Q: The target is 8-oxo-dGTP diphosphatase from Streptomyces: MDDLARTAAQDGIEKIVVGAVIASEDGKVLLLHRPADDYLGGLWELPSGGVEPGEGLLDALGREVAEETGLTVTEVGTYLGHFDYRSGSGRRTRQHNFTASVTGQTVTLSEHDAHMWADNGQQDQVSSAVQAVLGIWRQTCPRQVRSPSTQRNA

The starting minibinder is: SLEAAKEEYRQDIRAHREDLEANGETGTPNYKQVLEDEEKLERATTEEEARDIGQRALDNRAVLKAFRRERAARAAQ

Here is the predicted structure of the unmutated complex.
């Protein structure tokens, strides 16, 4: 039993979620919009999703980013901390957040109805918990992942 | 007590810092964070505030250990 599972159990956490801060070369962050009729509808959020039993954090992050955005994670970089919340099913949930480098440029959504590459002013459309994560990222991890905006179009 | 809670978490945060040092990670944002946590803990004015700082440091350490293990396992494949 690794320390991560032990710590979660000690804190009463029932579900682990991973979230990705994917930044463009110009410092914008990929946010996804939840449909208004969904649980927590109308929020902008990080690409994120549940870790399956026996799944590692790296595999979960890559799988969820690919499922939700079509982007391929090539490297999981810096850990940005966690926050806790209750899911739609009522489970105590802990979301661990990481920077992630991606290949590919086109976001293809599955469950979300919109995306944006958000600048700092647009980043306050997320929950206070996600704002705190983005604050850590801006202050301690200025290095950026590759972004689609580097593709030059005439 | 507040001071007893701070002493326990101070030891926990120190252990996290020493782990980062032992793994050659003193040049990382995570190392900067643990140094800040040591300072924030000393300024904490409630047991809840101290607990939140200490728990975050413990959780961060656990995640980083899992992360290092996952990277090592993938590199061995």
């Amino acid at each position: 039993m690794d320390d991560l599972a032990r710590t979660a159990a000690q804190d009463g956490i029932e579900k682990i979620v991973v979230g990705a801060v994917i930044a463009s070369e110009d410092g914008k962050v990929l946010l996804l919009h939840r449909p208004a009729d969904d649980y927590l509808g109308g929020l902008w959020e990080l690409p994120s999703g549940g870790v399956e039993p026996g799944e590692g954090l790296l595999d979960a992050l890559g799988r969820e980013v690919a499922e939700e955005t079509g982007l391929t994670v090539t490297e999981v970089g810096t850990y940005l901390g966690h926050f806790d919340y209750r899911s739609g099913s009522g489970r105590r949930t802990r979301q661990h957040n990481f920077t992630a480098s991606v290949t590919g440029q086109t976001v293809t959504l599955s469950e979300h109805d919109a995306h944006m590459w958000a600048d700092n002013g647009q980043q306050d459309q997320v929950s206070s918990a996600v704002q705190a994560v983005l604050g850590i990222w801006r202050q301690t991890c200025p290095r950026q992942v590759r972004s689609p905006s580097t593709q030059r179009n005439a | 007590s507040l001071e007893a809670a701070k002493e326990e978490y101070r030891q926990d945060i120190r252990a996290h810092r020493e782990d980062l040092e032992a793994n050659g990670e003193t040049g990382t944002p995570n190392y900067k964070q643990v140094l800040e946590d040591e300072e924030k803990l000393e300024r904490a004015t409630t047991e809840e505030e101290a607990r939140d700082i200490g728990q975050r440091a413990l959780d961060n350490r656990a995640v980083l250990k899992a992360f290092r293990r996952e990277r090592a396992a993938r590199a061995a494949q």

A: All structures and binding effects discussed here are computed predictions, and none are measured.

Q: If we swap in p.Phe67Arg, does the binder hold onto the target any differently?

A: Yes, it is predicted to lose hold. Phe67, on the binder's third helix, rests against target Leu58, Val76 and Gly77. With arginine, no reliable binding arrangement emerges, probably because a charged side chain suits this nonpolar patch poorly.

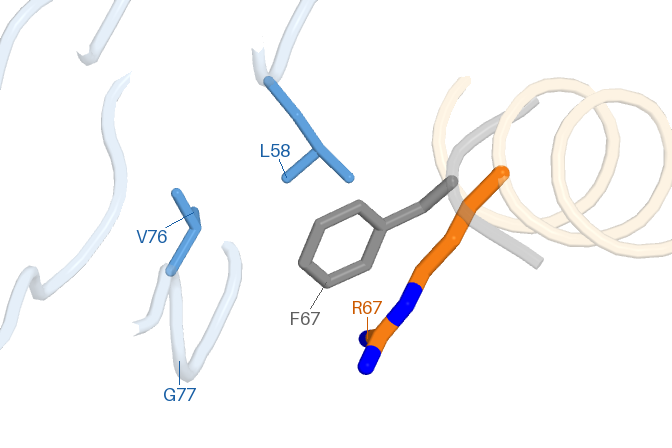
The p.Phe67Arg variant is laid onto the earlier pose, with the old side chain gray, the new one orange, and target Leu58, Val76 and Gly77 blue. Here and below, any dashes link polar atoms that lie close in one sampled model; some don't hold up in repeat predictions, and the text doesn't count them.

Q: Does p.Asn30Glu/p.Val63Leu bind more tightly than the baseline, still the starting design?

A: No, less tightly in the prediction, and its placement is uncertain. Binder Asn30, on the second helix, only grazes target Thr78 and Tyr79, while Val63, on the third, nestles against target Tyr79, His96 and Phe98. Leucine may crowd those rings, or the new charge may be unwelcome; the effects cannot be separated.

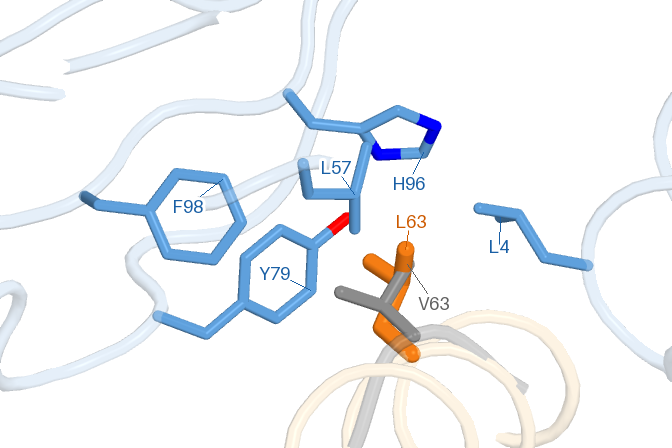
The p.Val63Leu mutation is overlaid on the earlier pose beside target Leu4, Leu57, Tyr79, His96 and Phe98.

Q: Is p.Glu70Asp an upgrade for binding?

A: No, it's a predicted downgrade, without a dependable bound structure. Glu70, on the binder's third helix, lies against target Gly56, Leu57 and Leu58 and hydrogen-bonds to the backbone of both leucines. Aspartate keeps the charge but is one carbon shorter, so it may not reach.

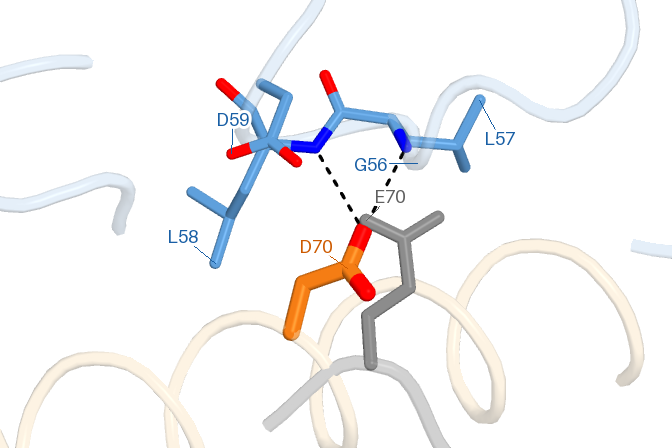
The p.Glu70Asp mutation appears with target Gly56, Leu57, Leu58 and Asp59.

Q: Does p.Arg69Gly/p.Glu70Gln change the binder's hold?

A: Yes, the modelled hold weakens, and the docking becomes unclear. Binder Arg69 has no consistent target partner, but glycine can destabilize a helix. Glutamine keeps Glu70's length while losing the charge that probably strengthens its hydrogen bonds. Either mutation could be responsible.

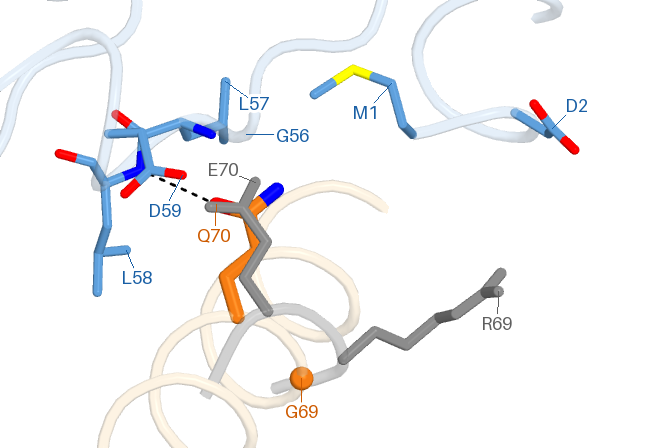
The p.Arg69Gly/p.Glu70Gln pair appears with target Met1, Asp2 and Gly56 through Asp59.

Q: Does p.Asn30Ile bind more tightly than the baseline?

A: Yes, it is predicted to bind far more tightly, and it becomes the baseline. Where asparagine only brushes target Thr78 and Tyr79, isoleucine settles against Tyr79. A branched hydrocarbon plausibly covers that aromatic ring better than a polar amide does.

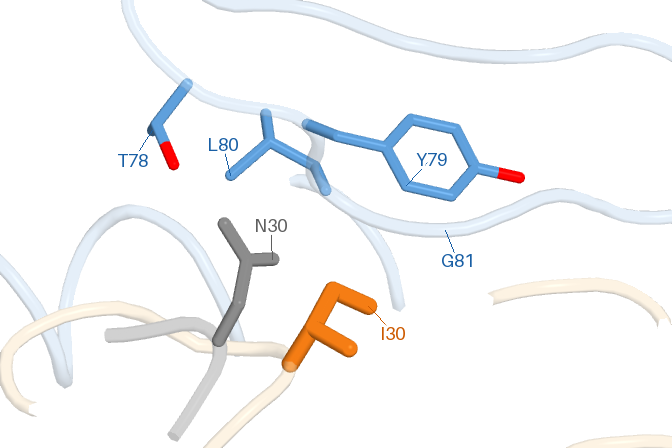
The p.Asn30Ile mutation is shown beside target Thr78, Tyr79, Leu80 and Gly81.

Q: Is p.Glu70Met an upgrade over that baseline?

A: No, it's a large computed downgrade, with no convincing fit to the target. Methionine is long enough to reach target Leu57 and Leu58, but cannot reproduce glutamate's hydrogen bonds to their backbone. Nonpolar contact alone seems insufficient here.

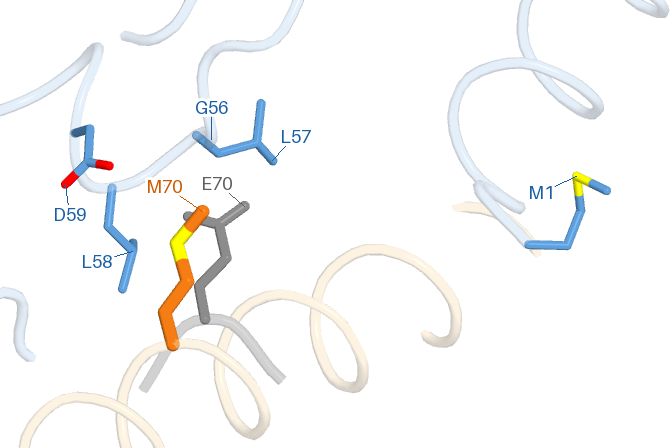
The p.Glu70Met mutation appears with target Met1 and Gly56 through Asp59.

Q: If we swap in p.Arg56Phe, does the binder hold on differently?

A: Yes, it is expected to lose hold. Arg56, on the binder's third helix, makes no lasting contact, whereas phenylalanine leans on target His82. Binder Asn60 gains a hydrogen bond to that histidine, but binder Asp59 stops packing against it. The exchange may cost more than it returns.

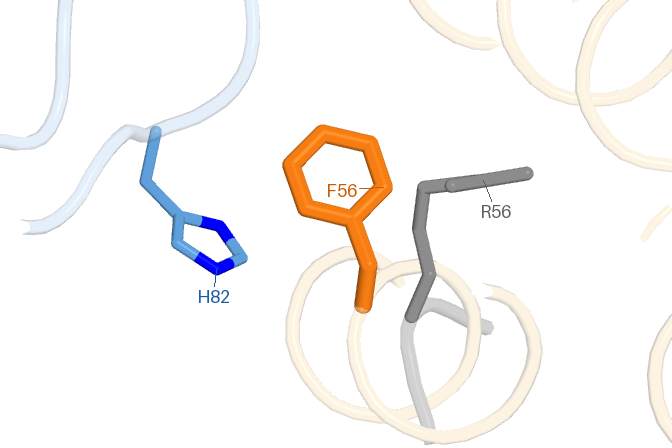
The p.Arg56Phe mutation is shown beside target His82.

Q: Does p.Arg69Glu/p.Glu70Pro bind more tightly than the baseline?

A: No, far less tightly by prediction, and it cannot be placed reliably. Binder Arg69 only skims target Met1. Proline removes the hydrogen-bonding side chain of Glu70 and tends to disrupt helices, making it a likely cause, though the neighboring charge reversal may contribute.

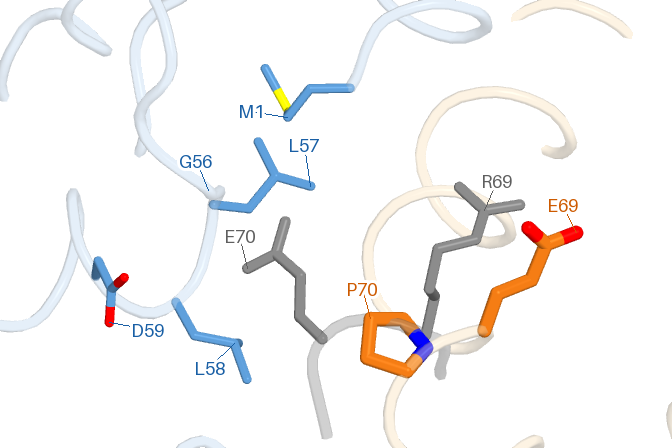
The p.Arg69Glu/p.Glu70Pro variant is laid onto the earlier pose with target Met1 and Gly56 through Asp59.

Q: Is p.Gln55His an upgrade?

A: Yes, it's a large predicted upgrade, and it joins Ile30 in the baseline. Gln55, on the binder's third helix, hardly reaches target Asp11; histidine sits against it and forms a hydrogen bond. Binder Asp59 also gains hydrogen bonds to target Thr7 and His82, packs against target Arg94, and is no longer near the like charge of Asp11. These gains apparently outweigh a lost hydrogen bond between binder Arg71 and the backbone of target Gly77.

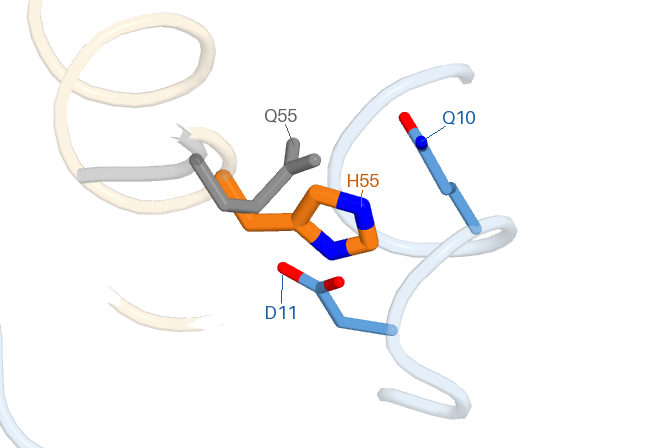
The p.Gln55His mutation appears with target Gln10 and Asp11.

Q: With His55 in the binder, does p.Arg56Phe alter its hold?

A: Yes, the computed hold weakens. Binder Arg56 now lightly touches target His82, and phenylalanine makes fuller contact, so the contacts don't explain the loss.

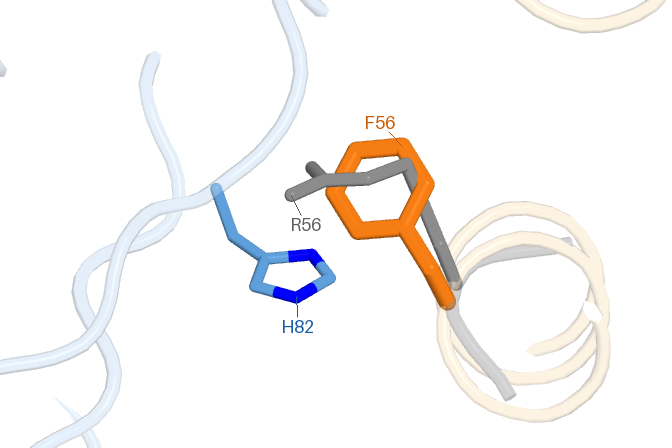
The p.Arg56Phe mutation is drawn with target His82.

Q: Does p.His55Asp bind more tightly than the baseline?

A: No, it is modelled as binding far less tightly. Histidine's hydrogen bond and packing with target Asp11 give way to two negative charges close together, which probably repel. Binder Asp59 also loses its hydrogen bond to target Thr7, and binder Arg71 loses a salt bridge to target Glu75.

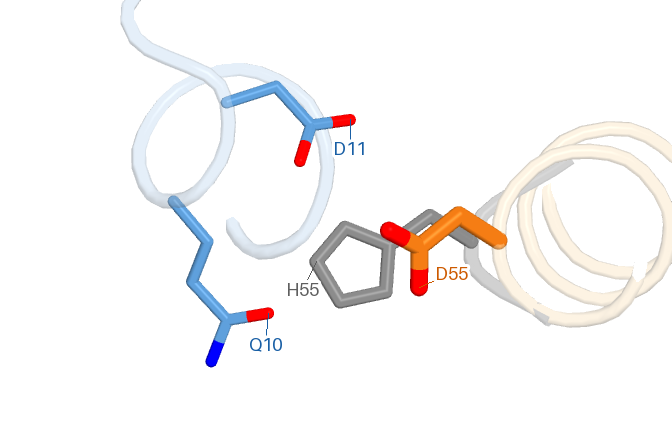
The p.His55Asp mutation is shown beside target Gln10 and Asp11.

Q: Is p.Glu70Arg an upgrade for binding?

A: No, it's a large predicted downgrade, leaving the bound arrangement unresolved. Glutamate can accept hydrogen bonds from the backbone amides of target Leu57 and Leu58. Arginine is a bulkier, positively charged donor, and presumably cannot fill that role.

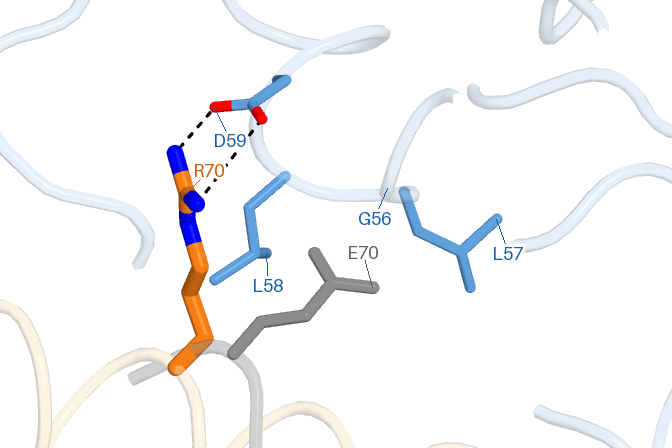
The p.Glu70Arg mutation appears with target Gly56, Leu57, Leu58 and Asp59.

Q: If we swap in p.Ala5Arg/p.Arg56Phe, is the hold any different?

A: Not really; the prediction is about the same, so the baseline stays. Binder Phe56 again lies against target His82, while position 5, on the binder's first helix, has no regular target contact with either side chain. Since p.Arg56Phe alone fares worse, Arg5 may compensate, though no contact shows how.

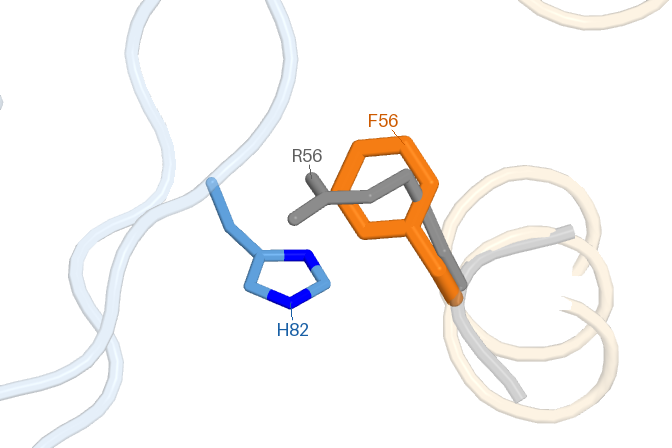
The p.Arg56Phe mutation of this pair appears beside target His82.

Q: Does p.Gln11Glu/p.Arg56Phe bind more tightly than the baseline?

A: No, predicted binding is far weaker, even though binder Phe56 contacts target His82 and binder Asn60 gains a hydrogen bond to it. Position 11, on the binder's first helix, has no stable target partner before or after. The drop exceeds that of p.Arg56Phe alone, suggesting an added cost from Glu11 that the contacts leave unexplained.

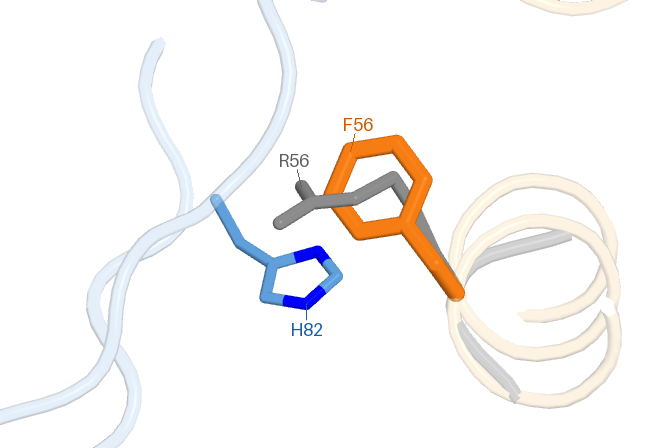
Target His82 is drawn with this variant's p.Arg56Phe mutation.

Q: Is p.Ala5Arg/p.Lys32Gln an upgrade?

A: Yes, it's a computed upgrade, and both mutations enter the baseline. Binder Arg5 still has no consistent target contact. Lys32, on the binder's second helix, grazes target Gln139 and Thr140, and glutamine gives up even that. No new contact accounts for the gain, and neither mutation can take sole credit.

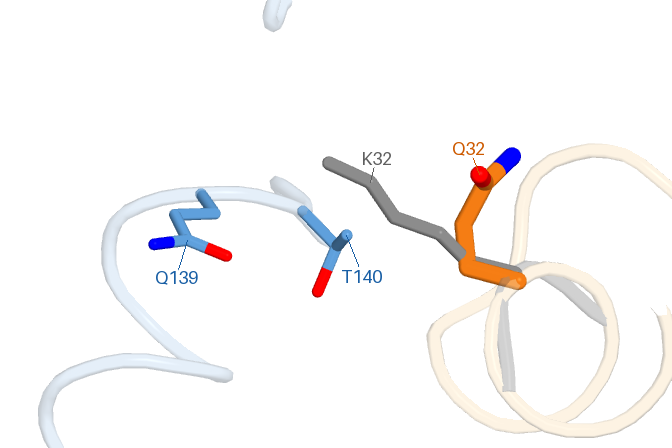
The p.Lys32Gln mutation appears with target Gln139 and Thr140.

Q: Does swapping p.Asp59Glu into the binder change its hold?

A: Yes, the predicted hold is much weaker, so aspartate stays. On the third helix, binder Asp59 hydrogen-bonds to target Thr7 and His82 and forms a salt bridge with target Arg94. Glutamate keeps the Thr7 and Arg94 links and reaches target His96, but loses the His82 hydrogen bond and approaches negatively charged target Asp11. Binder His55 loses its contacts with Asp11, and binder Ala62 its packing against target Leu4. The extra carbon seems to upset a closely fitted network.

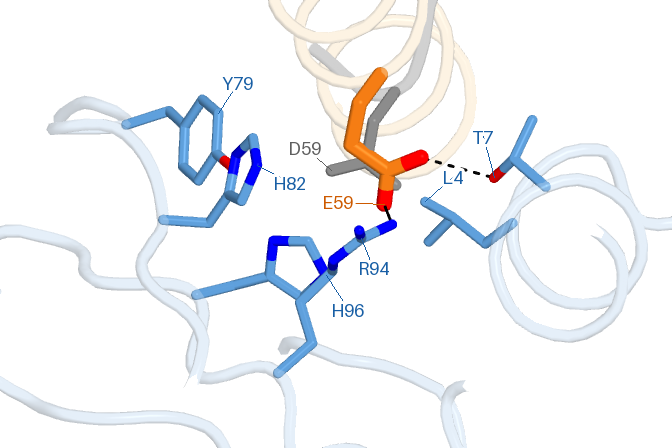
The p.Asp59Glu mutation is shown among target Leu4, Thr7, Tyr79, His82, Arg94 and His96.

Q: Which design comes out best overall?

A: The one carrying p.Ala5Arg/p.Asn30Ile/p.Lys32Gln/p.Gln55His, which is predicted to bind far better than the starting design. Its sequence is: SLEARKEEYRQDIRAHREDLEANGETGTPIYQQVLEDEEKLERATTEEEARDIGHRALDNRAVLKAFRRERAARAAQ

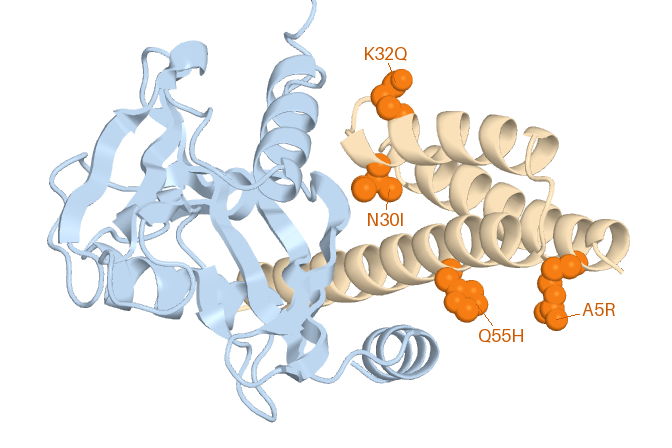
The whole final complex shows the target in pale blue and the binder in pale orange, with side chains that differ from the start as orange spheres.

Q: What does this target want from a binder?

A: The predictions favor a nonpolar center built mainly on the binder's third helix, with Val63 against target Tyr79, His96 and Phe98, and binder Phe67 against target Leu58, Val76 and Phe98. From the second helix, hydrophobic Ile30 adds cover on target Tyr79.

Around that center, they favor polar side chains of particular length and charge: binder His55 to pair with target Asp11, a short Asp59 to link target Thr7, His82 and Arg94, and a longer Glu70 to reach the backbone of target Leu57 and Leu58. Binder Pro29, Asn60, Ala62, Leu64 and Arg74 also make contact, but no variant tests them, and Arg5 with Gln32 is favored for unclear reasons.

On the binder, the predictions argue against replacing Glu70, putting arginine at 67, placing an acid at 55 or lengthening Asp59. They also disfavor phenylalanine at 56, where added contact brings no gain in expected binding.